User: The target is the DUF4443 domain-containing protein from Ignisphaera.

Target sequence: MRQVSYMGQILTTLRALFYEIVASKKGVKPSFEPAHAVKLLLILYEREPVGRNTLSKMLSLSITSVRTLIRRMREQELISVDTVGGCYLTNKGKEIVSKILSIVPRICDISRIIGEDLRLAKYAWASLIKQGVALIEKIGIVNVRDSVVTHGSKASLIIFASDEHTYIPPDYSFNETKYSSLRRLKEFLAPGNGDAIIVSFSEDPIRAEKALLNTIIDLFLDLK

Starting nanobody: EVQVVESGGGLVQPGGSLRLSCAASGFTFYNADDKIAWYRQAPGNQHERVAIIEKDGSTYYPDSVKGRFTISRDNAKNTGYLQMNSLKSEDTAVYYCARTQVSLATGEEGQYWGQGTQVTVSS

Here is the predicted structure of the unmutated complex.
């Protein structure tokens, strides 16, 4: 979904939507972040209906925080709540998940895939960004890596894919012939020509995933 | 619940053909079904992968079946197929379909197998 101006007004982008959900109210900052809202949608897309207790465990949020998050997502018409069955995606919620997945088709725990040749922390999460090379070159590789670290990861790695190689930009020679981890990631994530991979490293797997999702929201869900 | 069901096995004469199907349900399918693979296991043998098809349609076969087996997929029907031609007695085995999903909820890869379908090539 693209942000489009109408007579000086801005139509809501996905990024703006998720930040509205987590906005401070009455000066009170919620404990949840945009990553939690996206993760809740992904959980429901896969497993609806899901109750509050299960969401609390899966999101690592208190029941009180989950209740507030659910209310805010319901106010945005992304989910509905059945008093007996739990939370479901609305049609709008399903459309938003589909749009997210068209941009970011893979969001995976790769801790067991990445080897010592490129391991920067105990846990690693990765996302495949469709046609991400062009997007990341426009944003700046350093800015993308900085976003992952700013959102709580220990380190980040950016990987580009072409028809012939997966490689660590800007040097094409740092590719899967040199790093077995790049070969394993290529096989696992199956990037196409022009796709990119963002890796988030942390000593805490929850932080690794959260930082990756927040970076995706900030940098890749504000685009057409 | 994720289910993988093979069908199309049976008894056939040497030189004959069979088409196996691999139907899946319970997947979200946004990236879960990137690979469909067929394996076979004959009595007394280890299992052997006999075909794999990537999401982009790329295929791979071992020499033992190359030119005789063709894997394909119909993503709209969420079904994979193995066309087996010029069957030999050595192709007698239980054939298994394996399908992959990465969970949106956990980020973990899951591989899902059917219960197998018997193919018997006998005169």
């Amino acid at each position: 979904m693209r942000q489009v101006s109408y007579m000086g007004q801005i139509l809501t982008t996905l990024r703006a939507l998720f930040y509205e959900i987590v906005a401070s109210k009455k000066g009170v900052k919620p404990s949840f972040e945009p990553a939690h809202a996206v993760k809740l949608l992904l959980i429901l897309y896969e497993r609806e209906p899901v109750g509050r207790n299960t969401l609390s465990k899966m999101l690592s949020l208190s029941i009180t925080s989950v209740r507030t998050l659910i209310r805010r997502m319901r106010e945005q018409e992304l989910i509905s709540v059945d008093t007996v069955g739990g939370c479901y995606l609305t049609n709008k919620g399903k459309e938003i998940v589909s749009k997210i997945l068209s941009i970011v088709p893979r969001i995976c725990d790769i801790s067991r895939i990445i080897g010592e040749d490129l391991r920067l922390a105990k846990y690693a999460w990765a996302s495949l960004i469709k046609q991400g090379v062009a997007l990341i070159e426009k944003i700046g590789i350093v800015n993308v890596r900085d976003s992952v670290v700013t959102h709580g990861s220990k380190a980040s790695l950016i990987i580009f894919a072409s028809d012939e190689h997966t490689y660590i930009p800007p040097d094409y020679s740092f590719n899967e012939t040199k790093y077995s981890s790049l070969r394993r990631l290529k096989e696992f994530l199956a990037p196409g020509n022009g796709d990119a991979i963002i890796v988030s490293f942390s000593e805490d797997p929850i932080r690794a995933e959260k930082a990756l999702l927040n970076t995706i929201i900030d940098l890749f869900l504000d685009l057409k | 619940e994720v289910q993988v069901v093979e069908s199309g096995g049976g008894l056939v004469q040497p030189g004959g053909s069979l088409r196996l199907s691999c139907a899946a349900s319970g997947f979200t399918f946004y990236n879960a079904d990137d690979k469909i693979a067929w394996y076979r296991q004959a009595p007394g043998n280890q299992h052997e992968r006999v075909a794999i098809i990537e999401k982009d349609g790329s295929t791979y076969y071992p020499d033992s079946v190359k030119g005789r087996f063709t894997i394909s997929r119909d993503n709209a029907k969420n079904t994979g197929y193995l066309q087996m031609n010029s069957l030999k007695s050595e192709d007698t085995a239980v054939y298994y379909c394996a399908r992959t999903q990465v969970s949106l909820a956990t980020g973990e890869e899951g591989q899902y197998w059917g219960q197998g379908t018997q193919v018997t090539v006998s005169s």

All structures here are modelled, so every effect on binding is a prediction rather than a measurement.

What do the binder replacements Thr28Asp and Asp34Gln do?

Reply: They are expected to reduce affinity. In CDR1, Thr28 has no steady contact, but Asp34 forms a salt bridge with the target's Arg106, which neutral glutamine cannot keep. That may be the cost, though the variant has no reliable pose. The starting design remains the template, the best so far and the basis for further replacements.

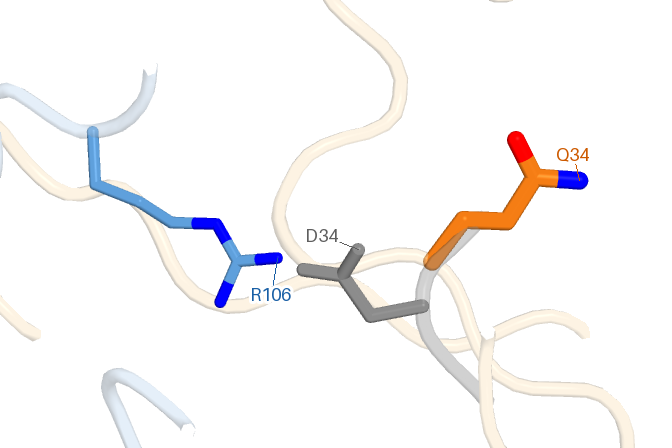
Asp34Gln is overlaid on the starting pose near target Arg106, with the old side chain gray, the new one orange and the target's residues blue. Each close-up shows one of several predicted models, with close polar atoms joined by dashes; the text goes by what most predictions agree on, which may be fewer bonds.

User: What about Thr100Val, Glu109Pro and Gln111Leu?

Reply: Predicted binding is much stronger, and this variant becomes the template. Of these CDR3 residues, only Glu109 starts out against the target's Phe188. Now Val100, Pro109 and Leu111 all lie against that residue, and Pro109 also reaches target Cys108 and Ile113. Nonpolar side chains probably suit this hydrophobic patch, though no single replacement can take the credit.

The pose also shifts. Binder Asp33 gains a salt bridge to target Arg106, binder Lys35 meets Ala190, and framework His47 hydrogen-bonds to Glu187. The binder's Tyr30 and Asn31 lose their contacts with target Leu101 and Pro105, while its Lys55 escapes the like charge of Arg106.

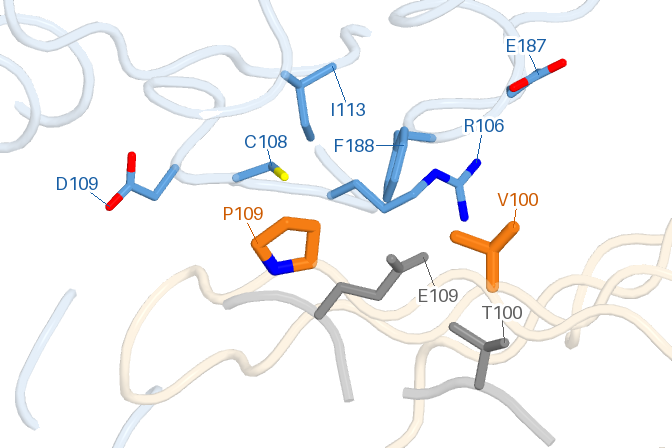
Glu109Pro and Thr100Val are shown with target Cys108, Ile113 and Phe188.

User: How do Ala32Tyr, Ala105Asp and Pro109Leu fare?

Reply: The modelled interaction gets much weaker, so the template stays. There, binder Ala105 lies against target Ile43 and Arg47, its backbone hydrogen-bonded to Lys39 and Glu46, while binder Ala32 grazes Tyr45. Aspartate might repel Glu46, and leucine would remove proline's constraint on the loop, but the variant cannot be placed with confidence.

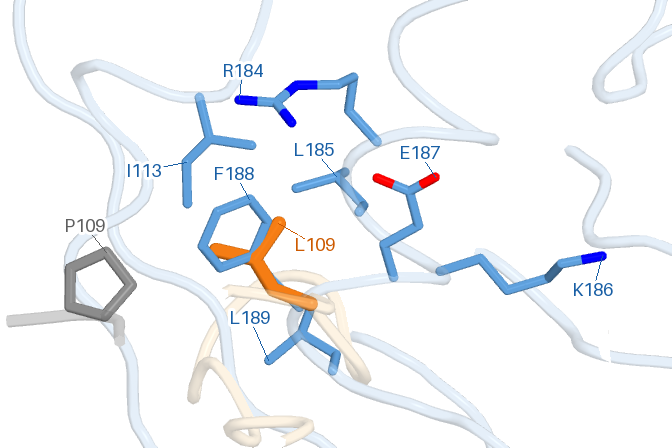
Pro109Leu is overlaid on the template's pose near target Ile113 and Phe188.

User: And Tyr60Arg with Gly107Lys?

Reply: This pair is predicted to impair binding severely and is dropped. In the template, CDR2 Tyr60 only brushes target Asp163, whereas CDR3 Gly107 makes a backbone-to-backbone hydrogen bond with target Asp109. No dependable pose emerges, but such a close approach may leave no room for lysine.

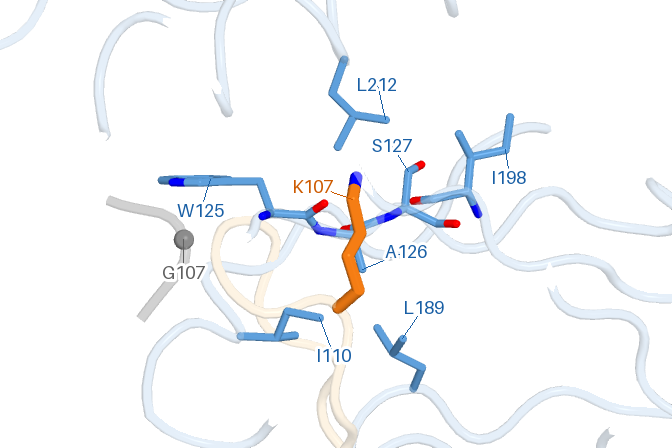
Gly107Lys is laid onto the template's pose with target Ile110, Trp125 and Leu189.

User: What happens with Ala32Trp and Gly107Ile?

Reply: Predicted binding is far weaker, and the template is unchanged. Binder Ala32, just touching target Tyr45, becomes very bulky, and the glycine paired with target Asp109 gains a branched side chain. Crowding at either site is plausible, although the new contacts are uncertain.

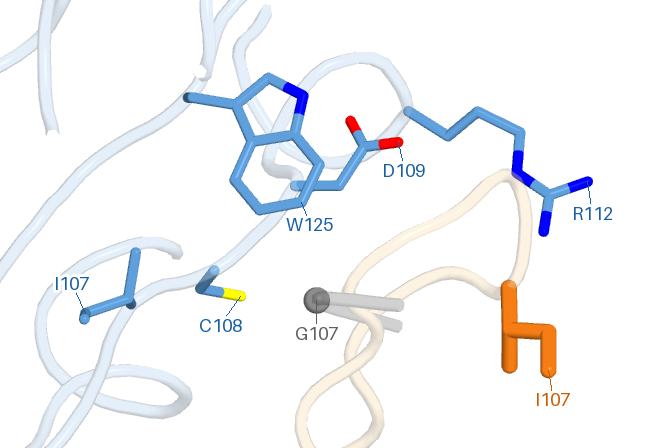
Gly107Ile is superimposed on the template's pose beside target Cys108, Asp109 and Trp125.

User: What do Tyr30Lys and Gln101Leu do?

Reply: They are expected to enhance affinity, and both enter the template. In CDR1, Tyr30 grazes target Glu46, while Lys30 has no steady partner. In CDR3, Gln101 has none either, and its leucine replacement lightly touches target Arg106. Neighbouring binder Val100 gains a backbone hydrogen bond to that arginine. The loop may settle better, but the replaced residues' own contacts explain little.

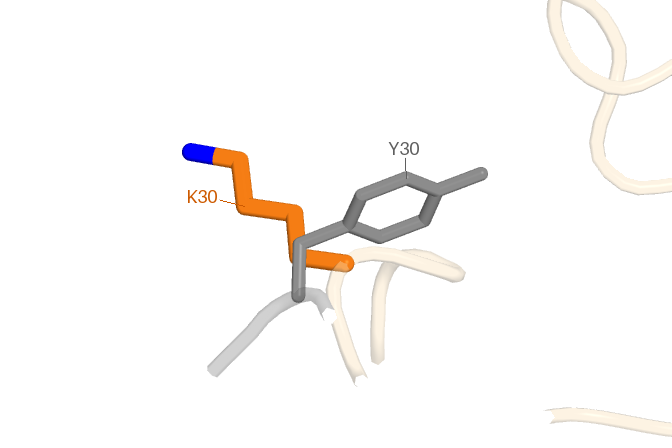
Tyr30Lys is shown with no target residue near enough to draw.

User: How about Glu54Arg and Thr106Asn?

Reply: The modelled interaction gets far weaker, so neither is kept. CDR2 Glu54 forms a salt bridge with target Lys130, despite lying near target Asp195. Arginine would put a positive charge beside that lysine, perhaps outweighing any attraction to the aspartate. Binder Thr106 skims target Lys39, Arg47, Met58 and Trp125, and with no trustworthy pose its share is unclear.

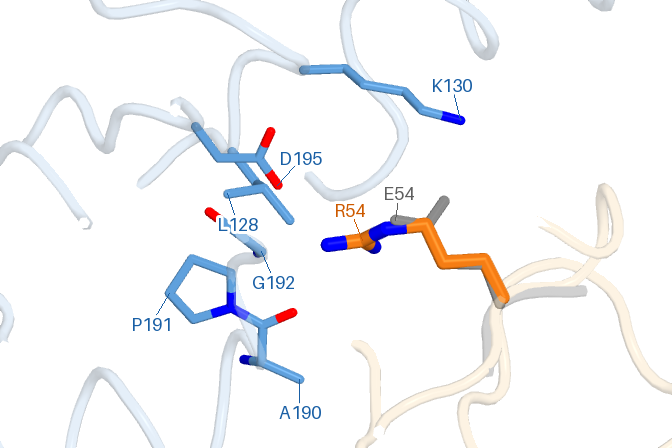
Glu54Arg is overlaid on the template's pose near target Lys130 and Asp195.

User: And Asp33Thr with Ala105Ser?

Reply: These are expected to reduce affinity sharply, and the template stands. Binder Asp33 holds target Arg106 through a salt bridge and a backbone hydrogen bond, and threonine lacks the charge. Serine adds a polar hydroxyl where binder Ala105 rests on target Ile43 and Arg47. Either could matter, as the variant has no well-defined placement.

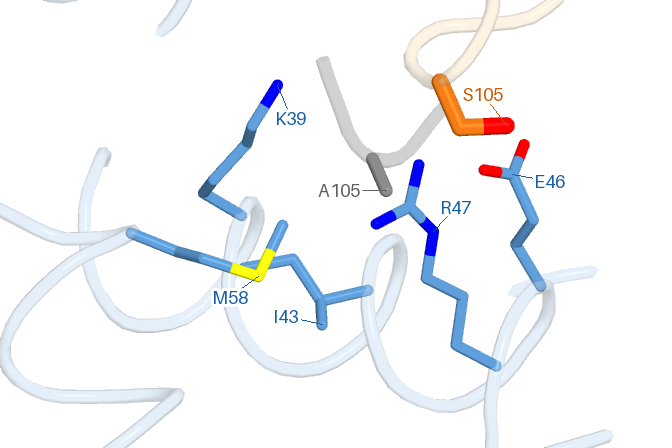
Ala105Ser is laid onto the template's pose among target Ile43, Glu46 and Arg47.

User: What comes of Val102Ser and Thr106Asp?

Reply: Predicted binding is much weaker, so both are set aside. CDR3 Val102 packs against target Arg106 and Cys108, and serine offers less nonpolar surface. Aspartate brings a charge to the lightly contacting binder position 106, possibly at a cost in lost hydration. No reliable pose is available to check either idea.

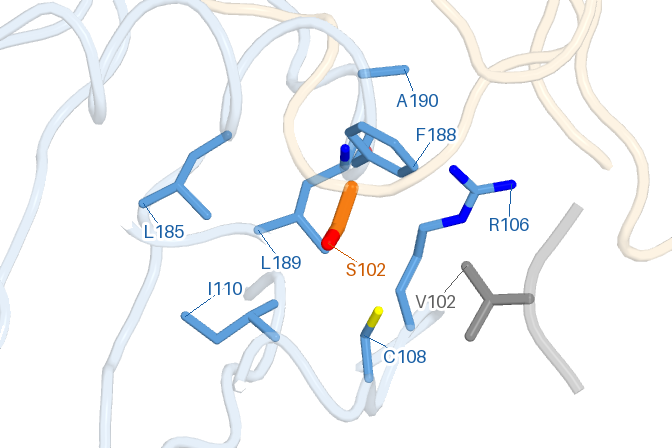
Val102Ser is superimposed on the template's pose near target Arg106, Cys108 and Phe188.

User: What about Ile52Tyr, Tyr60Asp and Ala105Gln?

Reply: Together they are predicted to impair binding greatly, and none carries forward. In the template's CDR2, Ile52 brushes the target loop from Ala190 to Gly192, and Tyr60 now rests on Gly192. The variant changes size and charge there, and puts a longer side chain where binder Ala105 meets target Ile43 and Arg47. Either surface could be disturbed, but the pose is unresolved.

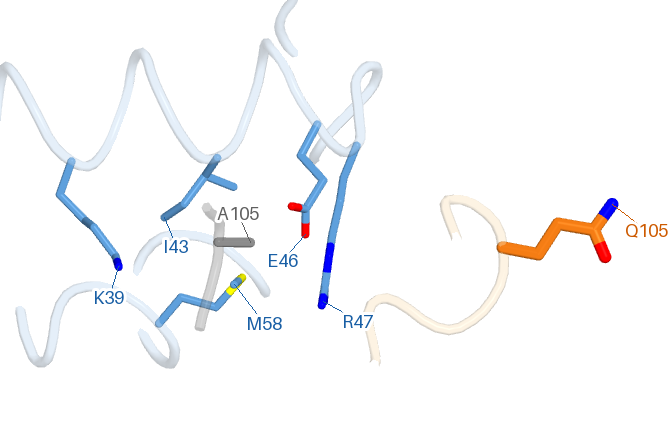
Ala105Gln is overlaid on the template's pose with target Lys39, Ile43 and Arg47.

User: And Tyr60Asp paired with Leu104Ile?

Reply: The modelled interaction gets much weaker, leaving the template as it is. CDR3 Leu104 nestles against target Tyr45, Glu46 and Leu101, with backbone hydrogen bonds to Lys39 and Glu46. Isoleucine branches closer to the backbone and may fit poorly. However, the binder also loses the ring resting on target Gly192, and no credible pose separates these effects.

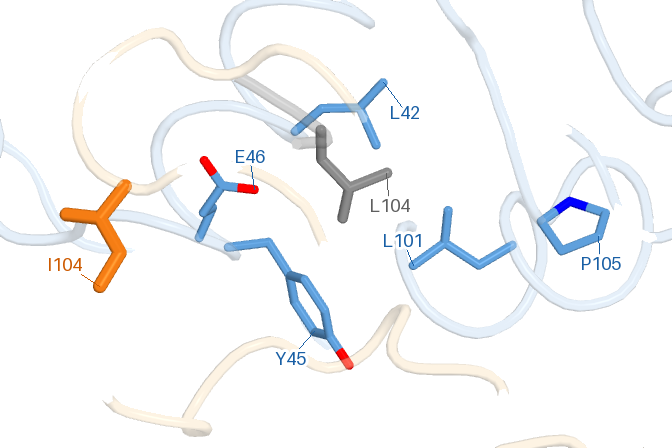
Leu104Ile is laid onto the template's pose beside target Leu42, Tyr45 and Leu101.

User: What is the effect of Leu104Gly and Ala105Gly?

Reply: The pair is expected to reduce affinity greatly and stays out of the template. Binder Leu104 and Ala105 together cover target Ile43, Tyr45, Glu46, Arg47 and Leu101. Glycines could in principle keep the backbone hydrogen bonds to target Lys39 and Glu46, but they remove both side chains and make the loop more flexible. Lost packing and lost order are likely causes, though the variant's placement is uncertain.

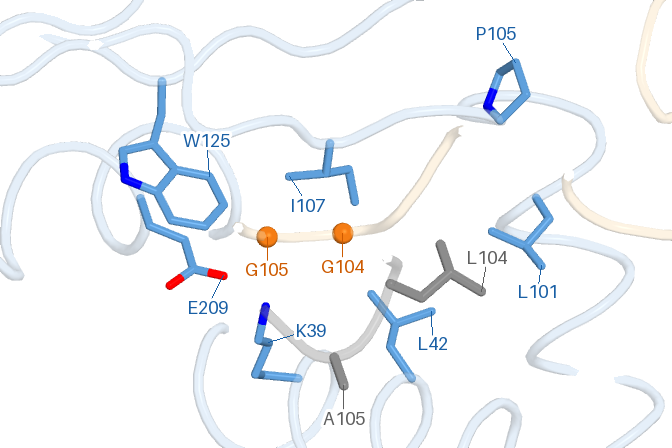
Leu104Gly and Ala105Gly are overlaid on the template's pose near target Lys39, Leu42 and Leu101.

User: How do Ser58Leu, Tyr60Phe and Leu104Ile compare with the template?

Reply: Predicted binding is far weaker, so the template holds. Binder Leu58 merely grazes target Lys130, where serine makes a hydrogen bond, and Phe60 loses tyrosine's contact with target Gly192. Binder Ile104 packs against target Leu42, Tyr45 and Glu46 and keeps the backbone bond to Glu46, but loses Lys39 and Leu101.

Elsewhere, the salt bridges from binder Asp33 to target Arg106 and binder Asp56 to Lys130 disappear, as does framework Gln46's hydrogen bond to target Arg183. Even conservative replacements may contribute to a widespread loosening.

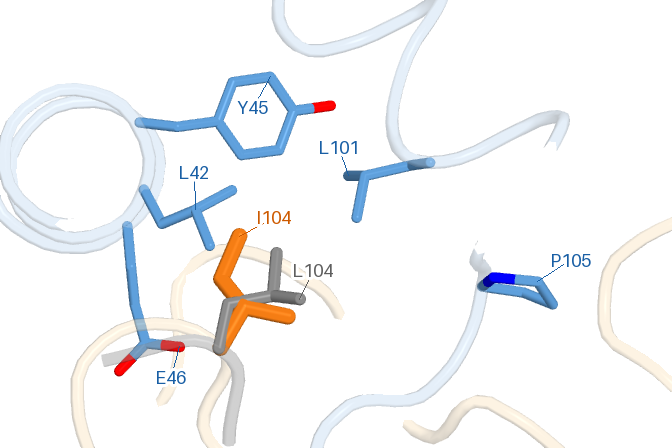
Leu104Ile is shown with target Leu42, Tyr45, Glu46 and Leu101.

User: What about Asn31Val and Lys35Val?

Reply: They are predicted to improve binding, and both join the template. In CDR1, Asn31 only brushes target Glu46, and Val31 has no lasting contact. Binder Lys35 touches target Ala190 and hydrogen-bonds to its backbone, but also presses against the like-charged Arg106. Valine keeps the Ala190 packing without that charge, and relief of the repulsion may outweigh the lost bond, although the two replacements are not tested separately.

Binder Glu54 gains a salt bridge to target Arg106, and binder Phe29 settles against Glu46, while binder Val100 loses its contacts with Arg106 and Phe188.

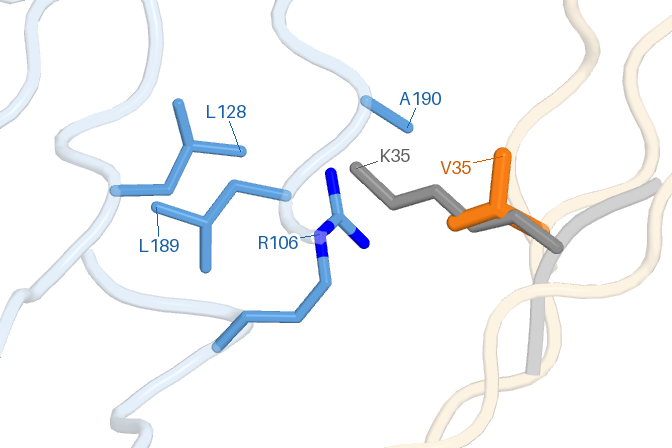
Lys35Val is shown beside target Arg106, Leu128 and Ala190.

User: And Ala105Tyr with Pro109Tyr?

Reply: The modelled interaction gets far weaker, and neither is adopted. In the template, binder Ala105 fits against target Ile43, Glu46 and Arg47, and binder Pro109 against Cys108, Ile113 and Phe188. Neither tyrosine finds a steady partner, suggesting that one or both rings are too large for these sites. The pose shifts, and binder Phe29, Val35 and Gln46 lose contacts too.

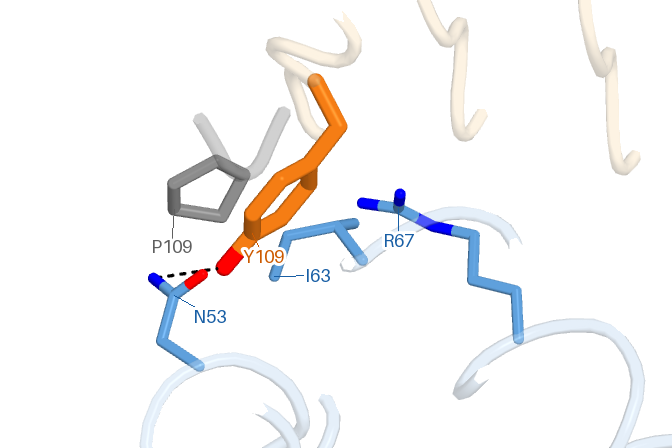
Pro109Tyr is shown with the template laid onto the variant's pose, near target Asn53, Ile63 and Arg67.

User: Which design ranks best overall, and what does this target want from a binder?

Reply: The best carries Tyr30Lys, Asn31Val, Lys35Val, Thr100Val, Gln101Leu, Glu109Pro and Gln111Leu. Its predicted binding is far stronger than the starting design's, and its interface is modelled with confidence.

Final nanobody: EVQVVESGGGLVQPGGSLRLSCAASGFTFKVADDVIAWYRQAPGNQHERVAIIEKDGSTYYPDSVKGRFTISRDNAKNTGYLQMNSLKSEDTAVYYCARVLVSLATGEPGLYWGQGTQVTVSS

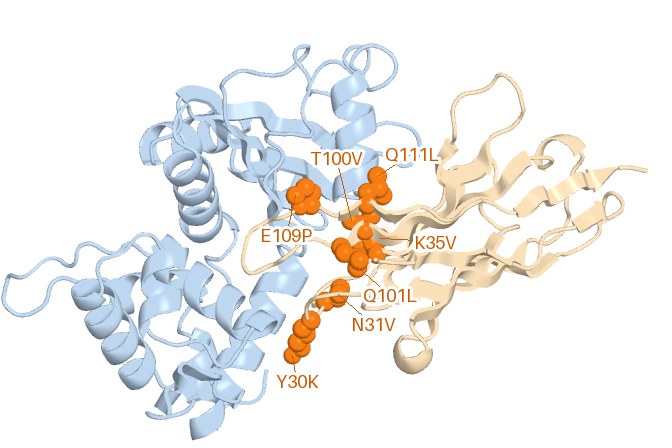
The whole final complex is shown with the target pale blue, the binder pale orange and the side chains that differ from the start as orange spheres.

The predictions favor an interface carried by a closely fitting, largely nonpolar CDR3. Binder Val102, Pro109 and Leu111 cover the target patch around Cys108, Ile113 and Phe188. Binder Ser103, Leu104 and Ala105 hydrogen-bond to target Glu46, with the leucine and the small alanine packed along its helix, and binder Gly107 pairs with the backbone of target Asp109. Around that core, they favor acidic binder residues at 33 and 54 facing target Arg106 and Lys130, an uncharged residue at 35, and tyrosine at 60 against target Gly192.

They disfavor positive charge beside those two basic target residues, bulk at binder positions 32, 105, 107 and 109, polar replacements at 102 and 105, and trimming or reshaping Leu104. Because every variant combines replacements, each of these single-position preferences remains an inference.